Researcher: A phenylalanine on a strand marks this site on a Fur family transcriptional regulator from Spirochaetaceae.

The target is: MQGIVAKVRKSRQRDRIRELLEKERIHVTASWVYDQLREEFPTLSLGNVYRNLNILVRQGEVNRLPFGSTFDVYEAARKPHYHFVCERCGAIEDVAVPGSLQDQLDSLVDDASGHRLHRTTVEFHGICRACRKKATPSPDGQ

The starting minibinder, 91 residues long, is: SEEIQRLMKEYWELAKKLFDLVQKDKDLQRRFGRLILQMARLGRMPITREAVERLRERVREMREKVKDNPDLVEVLDELIAVLNRMIEVLQ

Modelled complex:
Amino acid sequence: MQGIVAKVRKSRQRDRIRELLEKERIHVTASWVYDQLREEFPTLSLGNVYRNLNILVRQGEVNRLPFGSTFDVYEAARKPHYHFVCERCGAIEDVAVPGSLQDQLDSLVDDASGHRLHRTTVEFHGICRACRKKATPSPDGQ
Amino acid sequence: SEEIQRLMKEYWELAKKLFDLVQKDKDLQRRFGRLILQMARLGRMPITREAVERLRERVREMREKVKDNPDLVEVLDELIAVLNRMIEVLQ
């Protein structure tokens, strides 16, 4: 029983943390998040906040910005729009891109121009996997 | 490299002090957002004189914008002093 209740509360806490960071579009510490949410969640601990932030980081929804070994800053991850478009069938698919690549783009634009990126959109055009199989049958009985 | 590592430790401690002040006010959080990113990036890159010089100019700009806030000015001036020392050590 307690395990089920704890999961529900942690999931609700995690959803609120995600919403707070997405809505505010700011850079925060775990302590700040705790201070913002402790009235809504009277049993919330700083440890719970760290745990939920780490889950969100692993899920790609929050970025962690370490300041040496002294502290971490968190922000909502920008969700880039990387799309593949098939020129033969018109299919559109999302393409997963490593966060390290997006970080490099952010740094390059900031260093070159002083601009802060809020959104990146890239379209890749080509032939999707399904159309490639139709056009070029494999030896294994495509 | 030992000197740069010591200066970087002092830099991170000043960054924490600055962030604690900024976190108390949502307007300051928004205004310092870009500077916070630039400060974090210094630790993710090889530290070069040019990168530190560029960061120092951003800090000086922010210092002027918040010159009516003595607590922020004090921390930003200490940060500039650390950045100046880094520039002297870096080639």

Modeller: That is target F67. All structures and binding effects here are predictions, and experiments might show otherwise. Each step makes replacements in the template, the best binder so far.

Researcher: How does I36S+R44N, in helix 2, affect the favourability of binding?

Modeller: It is predicted to change little, so the template stays. Binder I36 lies against target H27 and F67, whereas the smaller serine only grazes F67. Position 44 makes marginal contact either way.

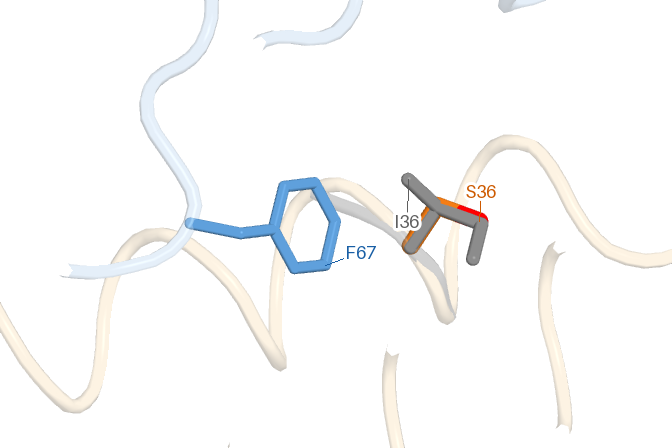
I36S beside target F67, with the old side chain gray, the new one orange and target residues blue. In every panel, a dashed line is a polar contact in that particular model; the discussion ignores those that don't recur across predictions.

Researcher: R30K+R41K, in the same helix, would impair recognition. True?

Modeller: Not true; predicted recognition holds steady, and neither is kept. Position 30 trades a salt bridge with target E24 for packing against I26, while position 41 loses its hydrogen bond to target S107.

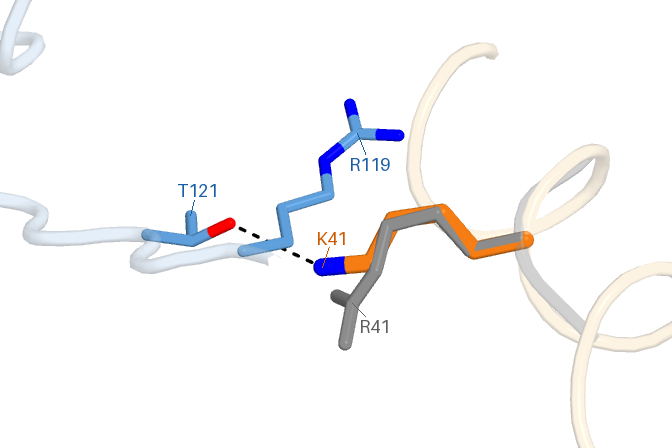
R41K with target R119 and T121.

Researcher: Is K16E+F19T, in helix 1, likely to strengthen binding?

Modeller: No, predicted binding is far weaker, with no reliable placement. In the template, K16 meets target T70 and F71, and F19 covers H27, V28, T29, F71 and V73. Either reversing the charge or losing hydrophobic bulk could be responsible.

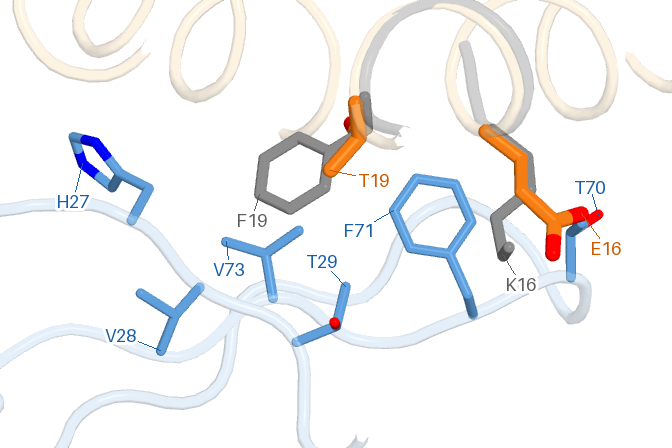
K16E+F19T overlaid on the template's pose, near target H27, T70, F71 and V73.

Researcher: Assume Q29I+R41A in helix 2. Does predicted binding drop?

Modeller: No, it stays level, so the template stands. Isoleucine keeps glutamine's contacts with target I26 and W32 and adds V28. Binder Q23 gains a hydrogen bond to target T29, but I36 leaves target H27, and alanine cannot keep the bond to S107.

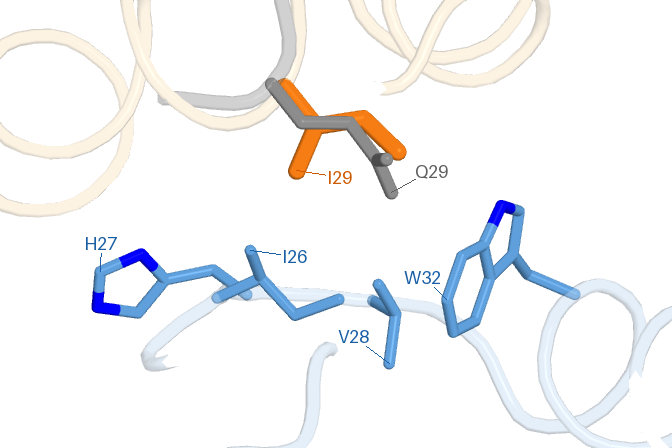
Q29I among target I26, H27, V28 and W32.

Researcher: Does W12F+R54P show enhanced affinity over the template?

Modeller: No, modelled affinity is comparable, and the pair is set aside. In helix 1, phenylalanine rests on target F67 and G68 as tryptophan does. In helix 3, proline removes a salt bridge to target D111, which seems dispensable.

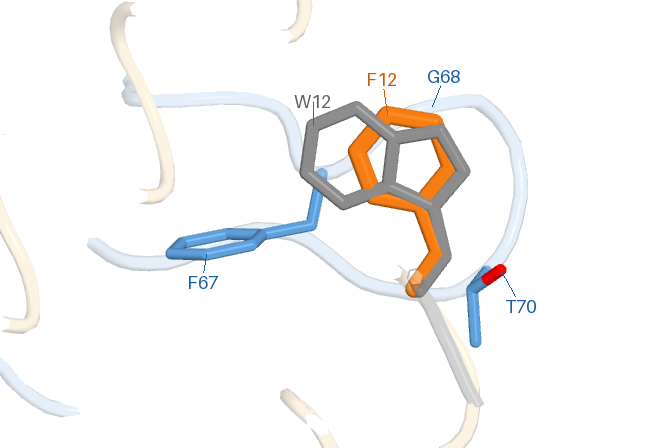
W12F beside target F67, G68 and T70.

Researcher: Might Q29W+Q38V make this a weaker binder?

Modeller: Yes, it is predicted weaker, and its pose is uncertain. Tryptophan may be too bulky for glutamine's place against target I26 and W32. Binder Q38 has no steady contact, but valine could unsettle helix 2.

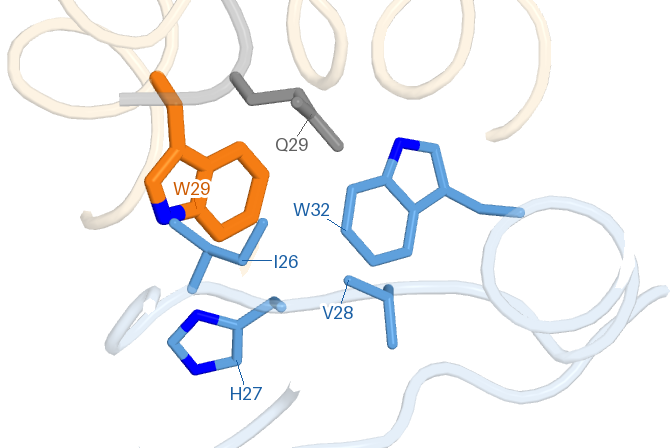
Q29W with target I26, H27, V28 and W32.

Researcher: What happens to the favourability of binding with F19D+Q29M?

Modeller: It goes down in the prediction, which offers no dependable pose. Aspartate would put a charge where F19 covers target F71 and V73, probably at a cost. Methionine's effect near target I26 and W32 cannot be separated from that.

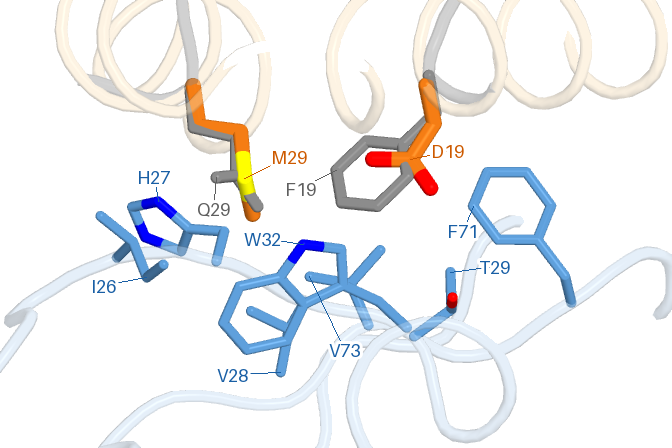
F19D+Q29M overlaid on the template's pose, near target I26, W32, F71 and V73.

Researcher: L37I+R54A would impair recognition. True?

Modeller: Not true; computed recognition is similar, and the template remains. Leucine in helix 2 touches target H27 and L65, while isoleucine keeps only H27. The bridge to target D111 disappears and the pose shifts.

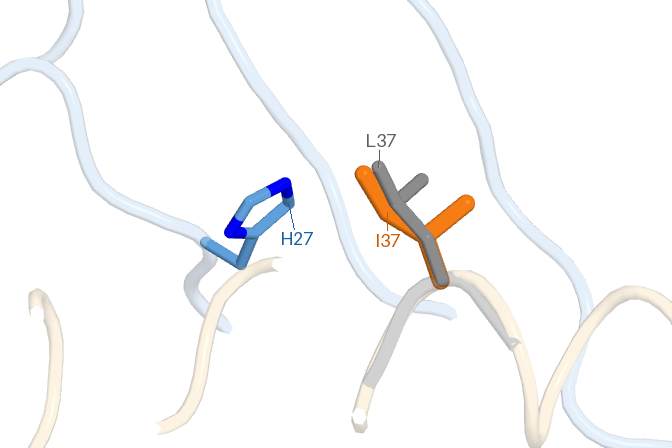
L37I beside target H27.

Researcher: Is F19L+Q38R likely to tighten binding?

Modeller: No, it is predicted neutral and is not kept. Leucine retains only target F71 from phenylalanine's broad patch, while arginine forms new salt bridges with target D110 and D111. Loss and gain may offset each other.

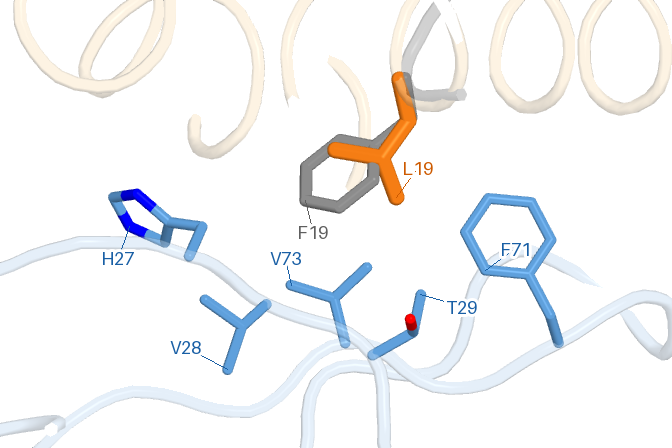
F19L with target H27, V28, T29, F71 and V73.

Researcher: Suppose helix 1 carries K16W+Q23K. Is binding predicted to drop?

Modeller: Yes, and the new contacts are unclear. In the template, K16 lies against target T70 and F71, and Q23 meets target W32 through packing and a backbone hydrogen bond. Bulk at 16 or charge at 23 may fit poorly.

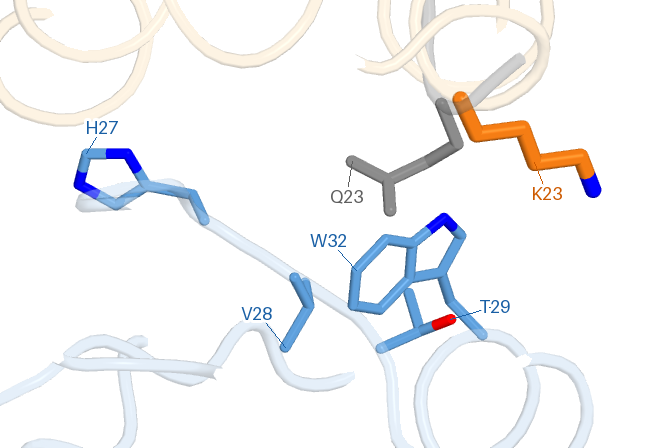
Q23K near target H27, V28, T29 and W32.

Researcher: Does W12E+R41S enhance affinity?

Modeller: No, expected affinity is diminished, with no trustworthy pose. Other variants tolerate losing R41's bond to target S107, so suspicion falls on glutamate replacing the ring against target F67 and G68.

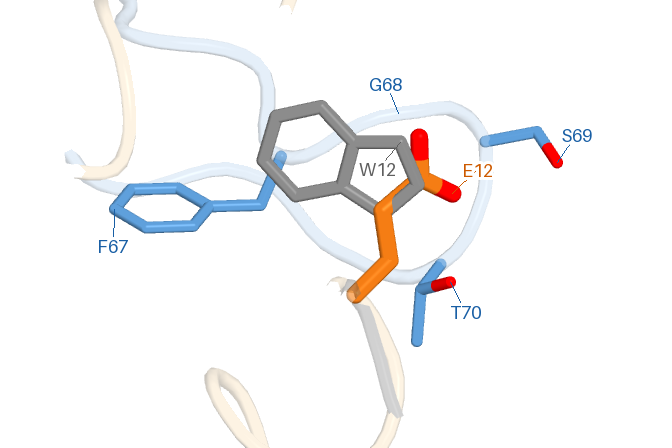
W12E overlaid on the template's pose, beside target F67, G68, S69 and T70.

Researcher: I wonder whether W12M+R34H makes a weaker binder.

Modeller: Yes, weaker as modelled, and the binder has no clear placement. Methionine may cover target F67 less well than a flat ring, and histidine is unlikely to preserve the salt bridge from helix 2 to target D110.

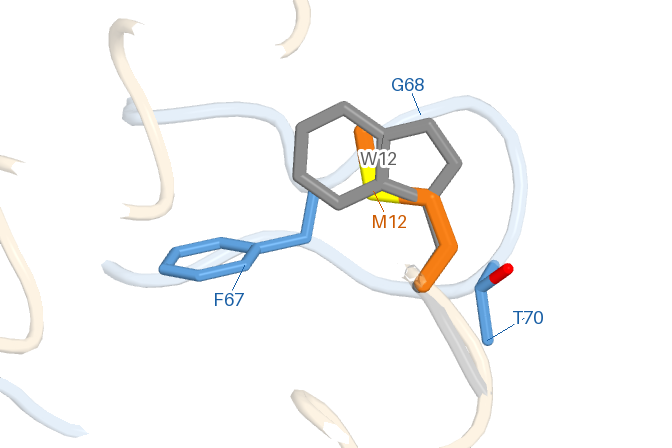
W12M overlaid on the template's pose, beside target F67, G68 and T70.

Researcher: How does A15I+Q23S, in helix 1, affect favourability?

Modeller: Predicted favourability falls, leaving the pose unresolved. Isoleucine may crowd target F67 where alanine fits, or serine may be too short to reproduce glutamine's packing against target W32.

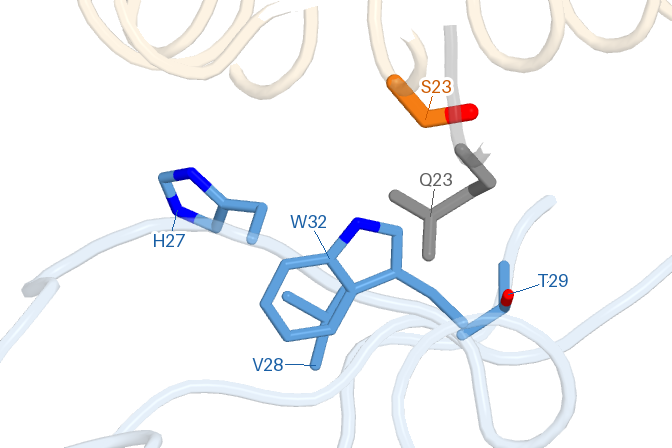
Q23S near target H27, V28, T29 and W32.

Researcher: F19I+Q29N would impair recognition. True?

Modeller: Not true; predicted recognition improves greatly, and this becomes the template. Isoleucine narrows phenylalanine's contacts to target F71 and V73. Asparagine keeps target I26, leaves W32 and meets H27, hydrogen bonding to its backbone. Binder Q23 also gains packing with target V28 and T29 and a hydrogen bond to T29. The smaller side chains may let this loop sit more snugly, though neither earns the credit alone.

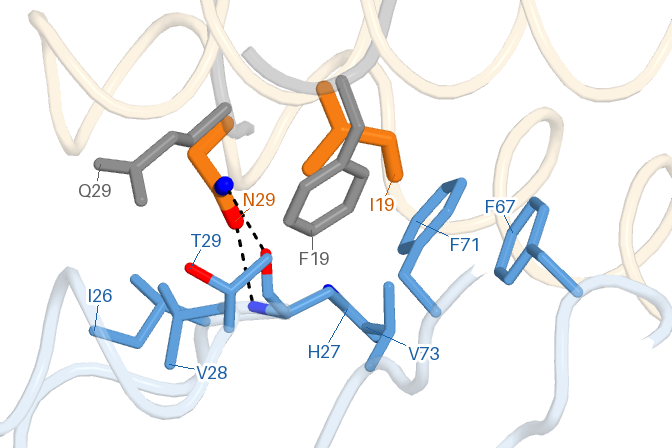
F19I+Q29N among target I26, H27, T29, F71 and V73.

Researcher: Is A40S+R54H likely to strengthen binding?

Modeller: Yes, that is the prediction, and both carry forward. In helix 2, serine keeps alanine's contact with target F67, adds L65 and hydrogen bonds to the P66 backbone. Histidine reaches target C89 and A91, whereas R54 has no steady partner in the preceding template. Binder Q23 loses its packing against target T29.

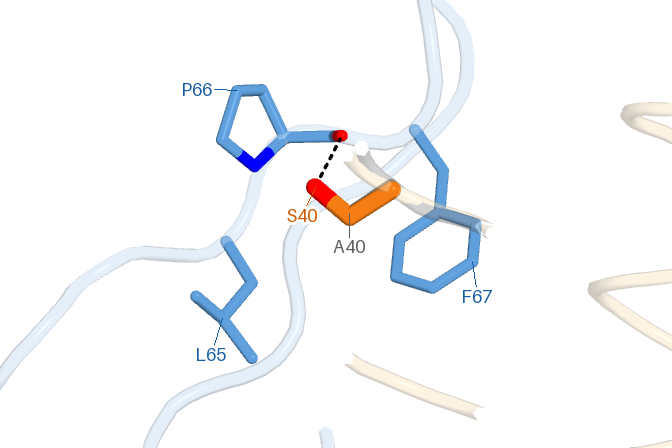
A40S beside target L65, P66 and F67.

Researcher: Assume L37K+R44Q. Is binding predicted to drop?

Modeller: No, it is predicted to rise, and both join the template. Leucine only brushes target L65 at this stage; lysine lies against it and forms a salt bridge with E75, plausibly using both its hydrocarbon stem and charged tip. Glutamine rests on target P66, where arginine has no lasting contact.

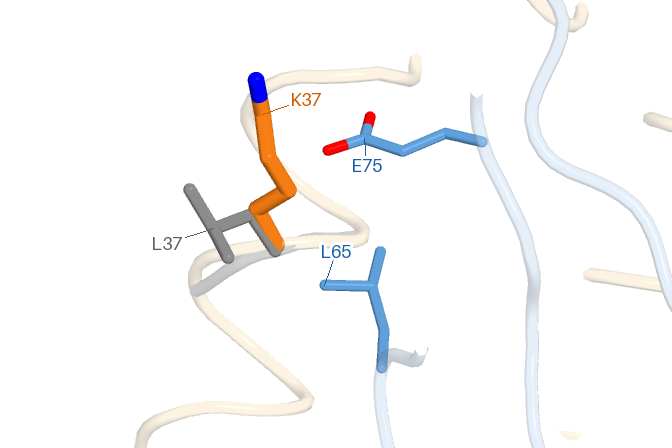
L37K with target L65 and E75.

Researcher: Does I36F+H54Y show enhanced affinity over that template?

Modeller: No, computed affinity is diminished, so neither is kept. Phenylalanine touches target H27 and F67 as isoleucine does, and neither residue at 54 has a steady contact here. However, binder Q23 loses target V28 and its bond to T29, and binder K26 loses target W32. The larger ring may nudge these neighbours away.

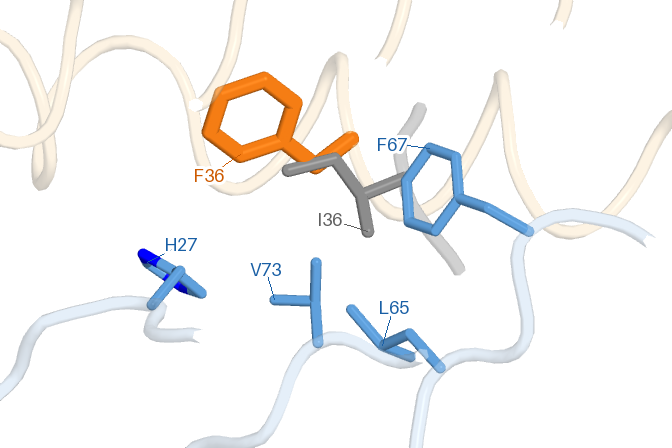
I36F among target H27, L65, F67 and V73.

Researcher: Which design ranks best overall?

Modeller: The one carrying F19I+Q29N+L37K+A40S+R44Q+R54H, predicted to bind far better than the start, with a confidently modelled interface.

Its sequence is: SEEIQRLMKEYWELAKKLIDLVQKDKDLNRRFGRLIKQMSRLGQMPITREAVEHLRERVREMREKVKDNPDLVEVLDELIAVLNRMIEVLQ

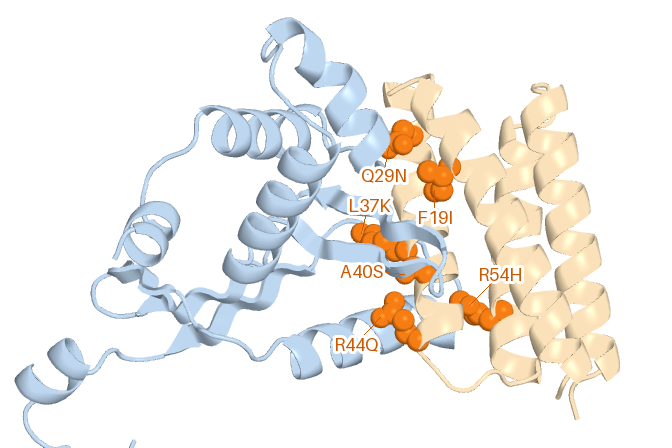
The final complex, with the target pale blue, the binder pale orange and side chains differing from the start as orange spheres.

Researcher: What does this target want from a binder?

Modeller: The predictions favour hydrophobic cover from helices 1 and 2: an aromatic at 12, alanine at 15 and isoleucine at 36 around target F67, and isoleucine at 19 against target F71 and V73, with binder K16 alongside.

They also favour well-placed polar groups. Binder Q23, N29 and S40 hydrogen bond to the target backbone at T29, H27 and P66, respectively, and Q44 rests against P66. Binder K37 pairs with target E75, K26 and R30 with E24, and R34 with D110. Positions 41 and 54 appear more tolerant.

Because the replacements come in pairs, the warnings are inferences. The predictions disfavour small polar or acidic residues at 19, losing the ring at 12, replacing Q23, and large side chains at 15, 29 or 36.